The starting design was a 66-residue helical minibinder set against a Panacea domain-containing protein from Lactobacillaceae. Its second helix lay along a largely helical patch of the target, its first helix covered one flank, and its third made little contact. Every structure and binding outcome here was computed, and nothing was tested at the bench.

Target: MLNAIKTYGVFEISDWFLTKESMQPRKLQKLVYYVQAWSNALFDIPLINDTDFEAWTNGPVSPKLREKYLDYDWNNIEINNNSSTIENQKVLNLLESVWVTYGDKDYMELEALSRREFPWISARGILKSNQSSDSIISNEDMKEFYLSIYKKG

Starting binder: MKKEKLKNSKAYKELKKLYKALFKKAKKNGIDDTEFIAEFFKIAFKFFSESDDEFIEYLKKKLKKF

Predicted starting complex, target first:
Amino acid sequence: MLNAIKTYGVFEISDWFLTKESMQPRKLQKLVYYVQAWSNALFDIPLINDTDFEAWTNGPVSPKLREKYLDYDWNNIEINNNSSTIENQKVLNLLESVWVTYGDKDYMELEALSRREFPWISARGILKSNQSSDSIISNEDMKEFYLSIYKKG
Amino acid sequence: MKKEKLKNSKAYKELKKLYKALFKKAKKNGIDDTEFIAEFFKIAFKFFSESDDEFIEYLKKKLKKF
Repeated sequence: MLNAIKTYGVFEISDWFLTKESMQPRKLQKLVYYVQAWSNALFDIPLINDTDFEAWTNGPVSPKLREKYLDYDWNNIEINNNSSTIENQKVLNLLESVWVTYGDKDYMELEALSRREFPWISARGILKSNQSSDSIISNEDMKEFYLSIYKKG
Repeated sequence: MKKEKLKNSKAYKELKKLYKALFKKAKKNGIDDTEFIAEFFKIAFKFFSESDDEFIEYLKKKLKKF
């Protein structure tokens, strides 16, 4: 049997997190990034099929997701009261695992965490931590970093 | 179904209790935060993905390493 996993748009993934809690766009960005990072390591596929993540000063950012919530600034995005459309159990297990591991951290903790991990650092290259960048965070770097951590345990 | 709406809160609460206990041990033993968080993700993923018996057996082995 093929072990193909359906991929999803970034809005399908972000809407799932919003069924759990109202949150600022910057927190949502990091949760979605960790879904992509761990999906590369666990499933050998970028689960999110319609955006890259860029190595912005404050950590990974999907430009597509940012554009959707551009007007929110510091405000919380409202909780999503609709049922999620995601049905694949392996994907749901990944989402729940990201949520329980990362979901109670504030956006500053998530920014700090993602900024000290190799995929973001590698995309920044020689830039200082406060310098702007649109460099794309490599899916292969995500896979290698998180898989190396996953296998050590 | 009520279980689906509350599934996250019950499992979430239990896993958060485990997180806090293991984080304390990891800090005491000098385990890096990035490494700990990834190790906890592995525990959570196994919790959601495996039967209760498989998870308990995994957790017993994992606790010996902390």

On helix 2, the binder's F41 rested among target W38, L42, L94, S97, V98 and T101, with binder F45 and F48 continuing the stripe toward target N93. At the other end of that helix, binder T34 hydrogen-bonded to target R116. From helix 1, binder Y12, L15 and K16 gathered around target V100. Each mutant was compared with the parent sequence, meaning the best design up to that point.

The takeaway for A38S with F40S was that predicted binding deteriorated sharply. Binder A38 had touched target W38 and I149, but serine kept only I149, and binder S40 scarcely reached target T101, where the phenylalanine had rested. Small polar side chains were probably poor cover for these surfaces.

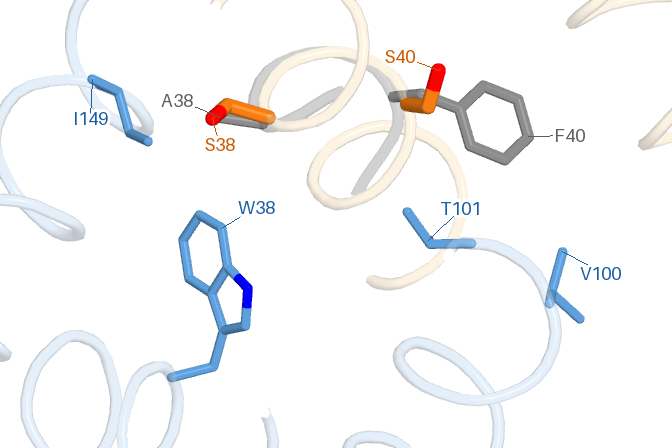
A38S and F40S near target W38, V100, T101 and I149, with old side chains in gray, new ones in orange and target residues in blue. Here and below, any dashes link polar atoms that lie close in one sampled model; some don't hold up in repeat predictions, and the text doesn't count them.

The model suggested that N8T with A38I enhanced recognition of the target. Isoleucine kept the alanine's contacts and added target F145 and Y146, while binder T8 met target E96, where asparagine had found no lasting partner. Filling an aromatic hollow was a plausible source of the gain, though the two mutations were not separated. Both entered the parent sequence.

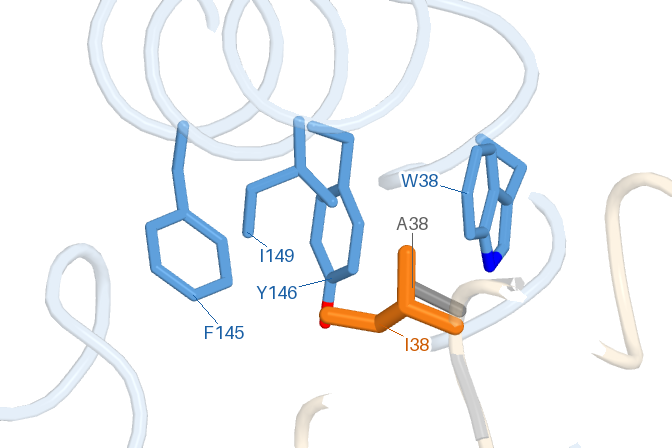
A38I beside target W38, F145, Y146 and I149.

In complex with the target, F48Y with S49T was predicted to reduce affinity greatly. Binder F48 had lain against target N93, E96 and S97, with a backbone hydrogen bond to N93. Tyrosine gave these up for target F43 and K90, and binder T49 made no stable contact. The added hydroxyl may have been hard to accommodate in the original seat.

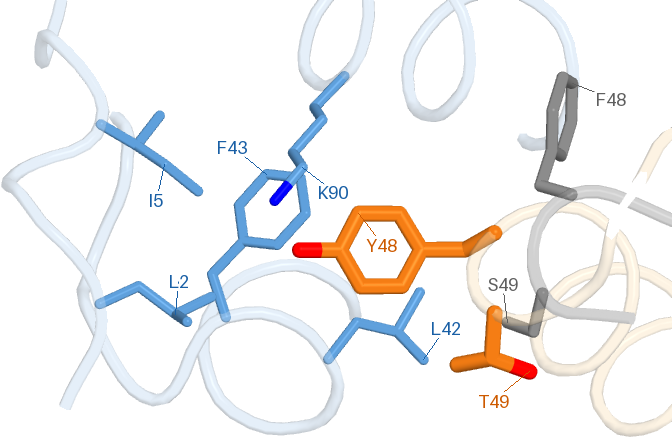
F48Y and S49T, with the old binder overlaid on the new pose, near target L42, F43 and K90.

Set against the parent sequence, F41Y with F45Y was far inferior in computed binding. Binder Y41 lost target L94, binder Y45 lost target F43, and the pose shifted, breaking the hydrogen bonds from binder K16 and T34. Putting hydroxyls into this mostly nonpolar groove was probably costly.

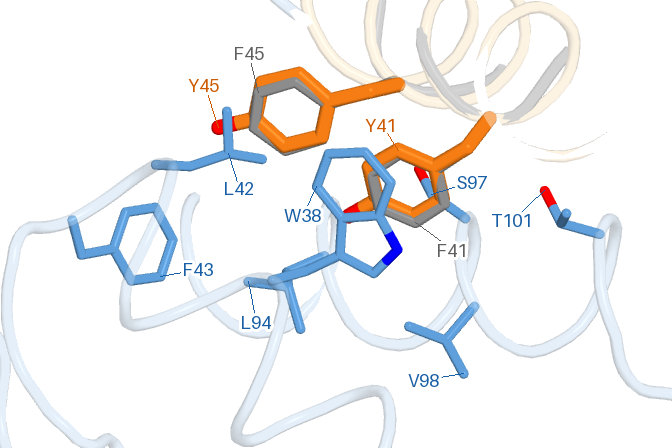
F41Y and F45Y among target W38, L42, F43, L94, S97, V98 and T101.

After L15E, I38A, A44N and K46E, the binder was expected to bind much more loosely. Binder E15 left target V100, and the return to alanine at binder position 38 surrendered target F145 and Y146. Binder N44 reached target V100 as well as S97, and the pose moved. New polar contacts, including a hydrogen bond from binder E46 to target Y150, apparently could not replace the lost hydrophobic packing.

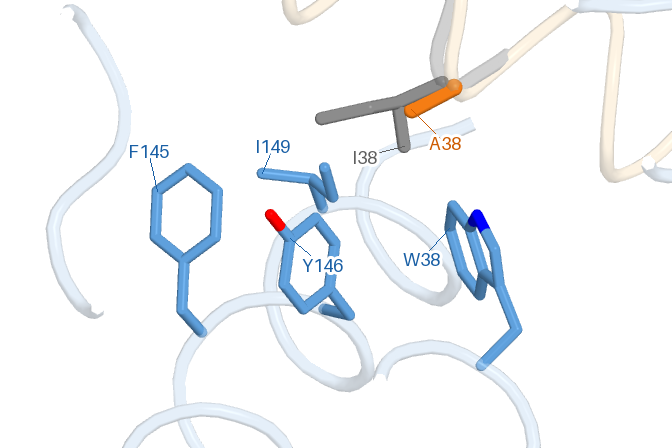
I38A beside target W38, F145, Y146 and I149.

Y12D with K16P probably made little difference to predicted binding, and the parent sequence stayed. Binder position 12 lost target W99 and V100, and position 16 lost both its hydrogen bond to the V100 backbone and its salt bridge with target D104. The contacts did not explain this tolerance, especially with a proline in a helix, but it hinted that this flank was secondary.

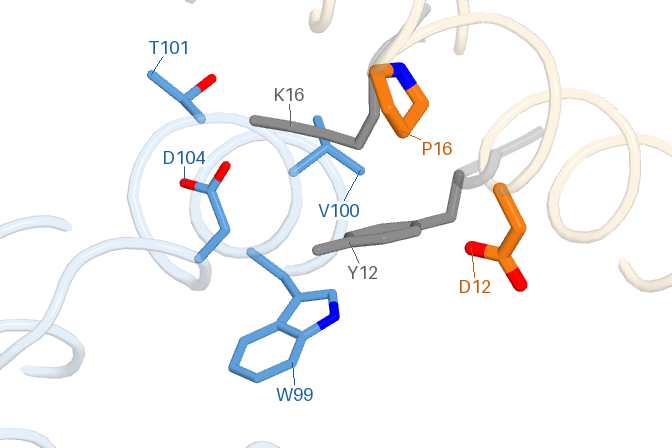
Y12D and K16P near target W99, V100, T101 and D104.

For L15S with F40Q, the upshot was a steep fall in modelled binding. Binder S15 no longer touched target V100, and binder Q40 only grazed target T101 and K105. Nearby, binder Y12 lost target W99 and binder K16 lost V100. The leucine and phenylalanine may have supported the meeting of the two binder helices as well as covering the target.

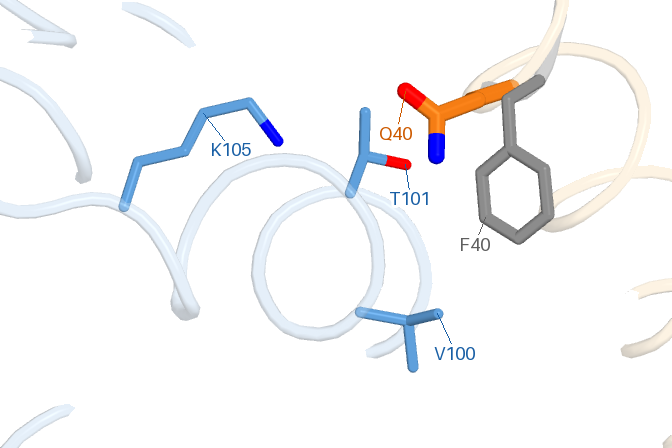
F40Q near target V100, T101 and K105.

The model suggested that F40Y, F41L, F48L and K65I together left recognition about unchanged, so none was kept. Binder Y40 still rested on target T101, and binder L41 lost target L42 and L94 but gained Y102. Binder L48 held target N93 and E96, though not S97, and binder I65 found target Y150. Hydrophobic bulk seemed to matter more than an aromatic ring at binder positions 41 and 48.

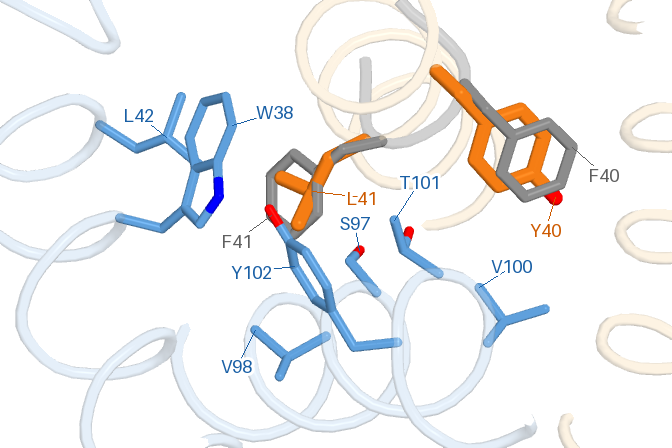
F41L and F40Y among target W38, L42, S97, V98, T101 and Y102.

K16Y, T34R, A44Q and F48S made a strongly affinity-reducing combination in the prediction. No reliable pose emerged, so only the old contacts offered clues. Binder T34 had bonded to target R116, where an arginine would bring like charge. Binder A44 had sat close against target S97, and serine at binder position 48 removed a large nonpolar side chain.

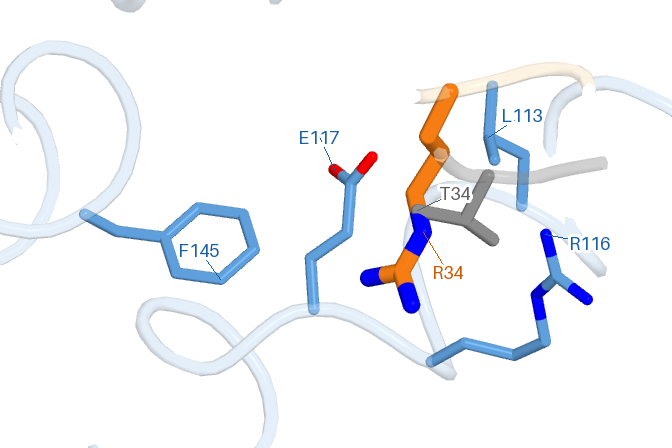
T34R near target L113, R116, E117 and F145.

Compared with the parent sequence, F45M with F48H gave markedly inferior predicted binding. Binder M45 kept target L42, L94 and S97 but lost F43 and N93. Binder H48 retained the phenylalanine's neighbors without its backbone hydrogen bond to target N93. A flexible chain and a smaller, polar ring probably covered this end of the groove less well.

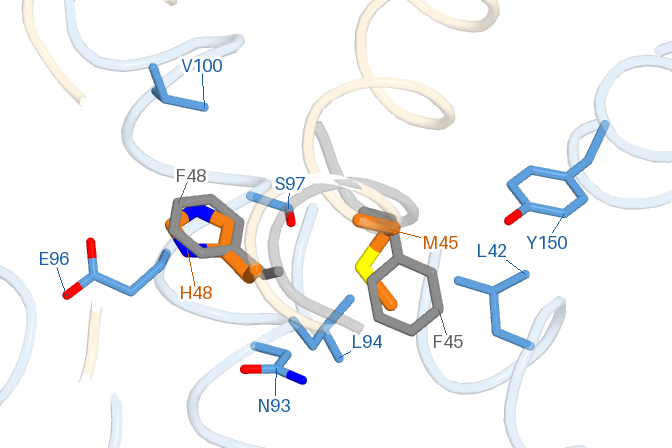
F45M and F48H near target L42, N93, L94, E96 and S97.

After E4K, D33E, I37L and S49T, the binder was predicted to bind more tightly. Binder D33 had lacked a regular partner, whereas the longer glutamate formed salt bridges with target K105 and R116. Binder L37 added target T101 to its contacts with Y102, K105 and L113, and binder T49 settled against target N93. Binder position 4 stayed clear of the target. The charge pairing was an attractive explanation, though no mutation was isolated, and all four joined the parent sequence.

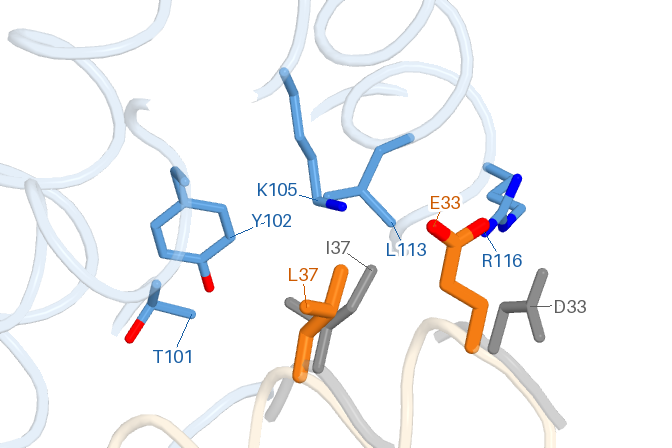
I37L and D33E beside target T101, Y102, K105, L113 and R116.

Y12L, T34D, E39H and A44E probably impaired binding severely, by the model's estimate. The complex could not be placed with confidence, leaving the cause uncertain. Aspartate replaced a binder threonine that had touched target F145 and bonded to R116, while glutamate put bulk and charge where binder A44 had fitted against target S97.

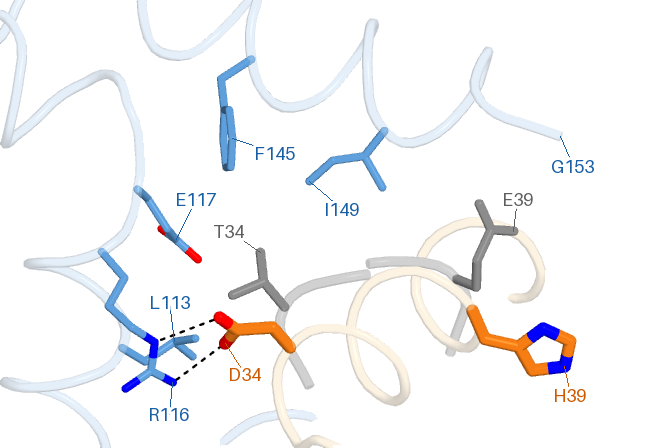
T34D and E39H near target R116, E117, F145, I149 and G153.

The verdict on I43V with F48Y was that computed binding deteriorated greatly. Binder position 43 had no persistent target contact with either residue. Binder Y48 kept target N93 and E96 but lost S97 and the backbone hydrogen bond, and binder F45 also lost its packing against S97. With a different companion mutation this time, tyrosine at 48 looked the likelier culprit.

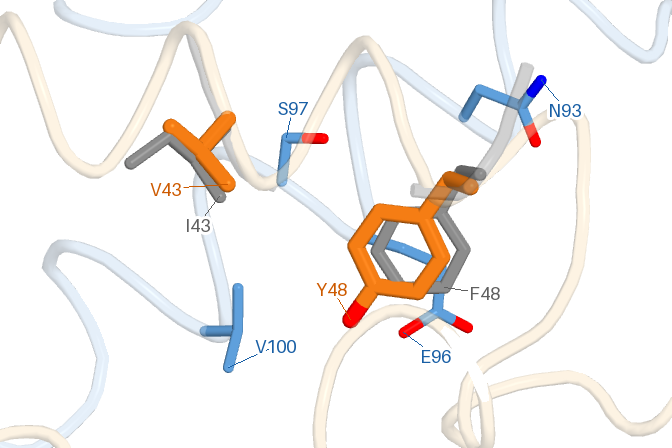
F48Y and I43V, with target N93, E96, S97 and V100.

According to the model, I38F with E39D hardly affected recognition, and the parent sequence was retained. Binder F38 added target E117 and I149 to the isoleucine's contacts, while binder position 39 remained peripheral. However, binder E33 lost its salt bridge to target R116 and came near the like-charged E109, perhaps cancelling any benefit from the larger ring.

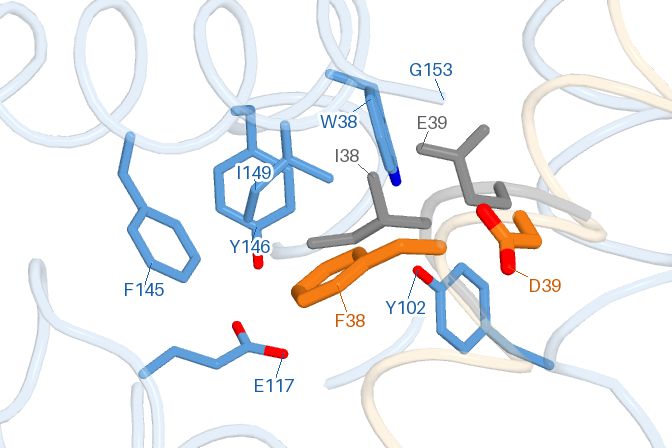
I38F and E39D near target W38, E117, F145, Y146 and I149.

For the modelled complex, I38N, F41Y, F48A and K62Q were heavily affinity-reducing. There was no trustworthy pose to inspect. Binder K62 had been away from the target, but the other mutations added polarity or removed bulk at the binder's anchors on target W38, L42 and N93, which probably undermined the stripe along its length.

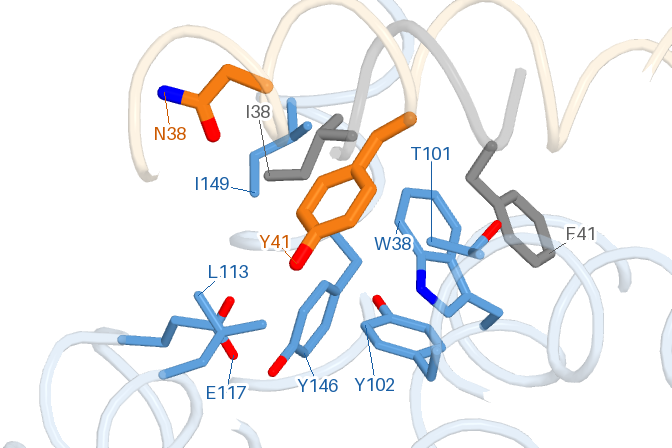
F41Y and I38N near target W38, T101, Y102, Y146 and I149.

Against the parent sequence, Y12A with E39R was inferior in predicted binding. Binder A12 lost target W99 and only brushed E96 and V100, binder R39 hardly reached the target, and binder K16 lost its hydrogen bond to target V100. Since Y12D had been tolerated alongside K16P, losing the tyrosine was not a sufficient explanation.

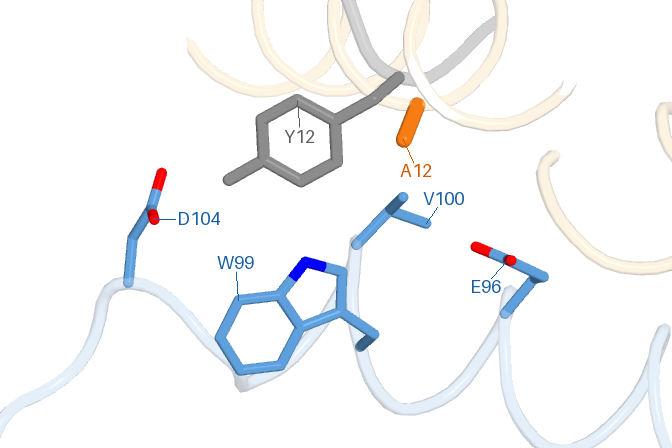
Y12A near target E96, W99, V100 and D104.

The best design overall carried E4K, N8T, D33E, I37L, A38I and S49T. It was predicted to bind better than the start, with a confidently modelled interface.

Final binder: MKKKKLKTSKAYKELKKLYKALFKKAKKNGIDETEFLIEFFKIAFKFFTESDDEFIEYLKKKLKKF

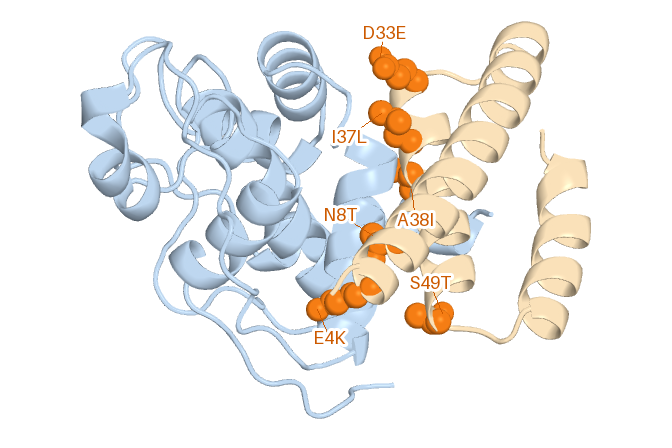
The final complex, with the target in pale blue, the binder in pale orange and side chains differing from the start as orange spheres.

The predictions favored a hydrophobic stripe on binder helix 2, although mutations always came in groups, so single-position preferences remained inferences. Binder F41 and F45 suited the groove around target L42, L94 and S97, and F48 suited the surface at target N93 and E96. Leucine was tolerated at 41 and 48, whereas every mutant with tyrosine at 41, 45 or 48 fared badly, as did those with methionine at 45 or histidine, serine or alanine at 48. Binder position 38 favored isoleucine or phenylalanine against target W38, F145 and Y146, and position 40 an aromatic ring over target T101.

Around that stripe, the models favored keeping binder A44 small, L15 and L37 nonpolar, and T34 uncharged, with glutamate at 33 within reach of target K105 and R116. The contacts of binder Y12 and K16 appeared more negotiable. The clearest thing to avoid was trading the stripe's nonpolar packing for polar or charged side chains.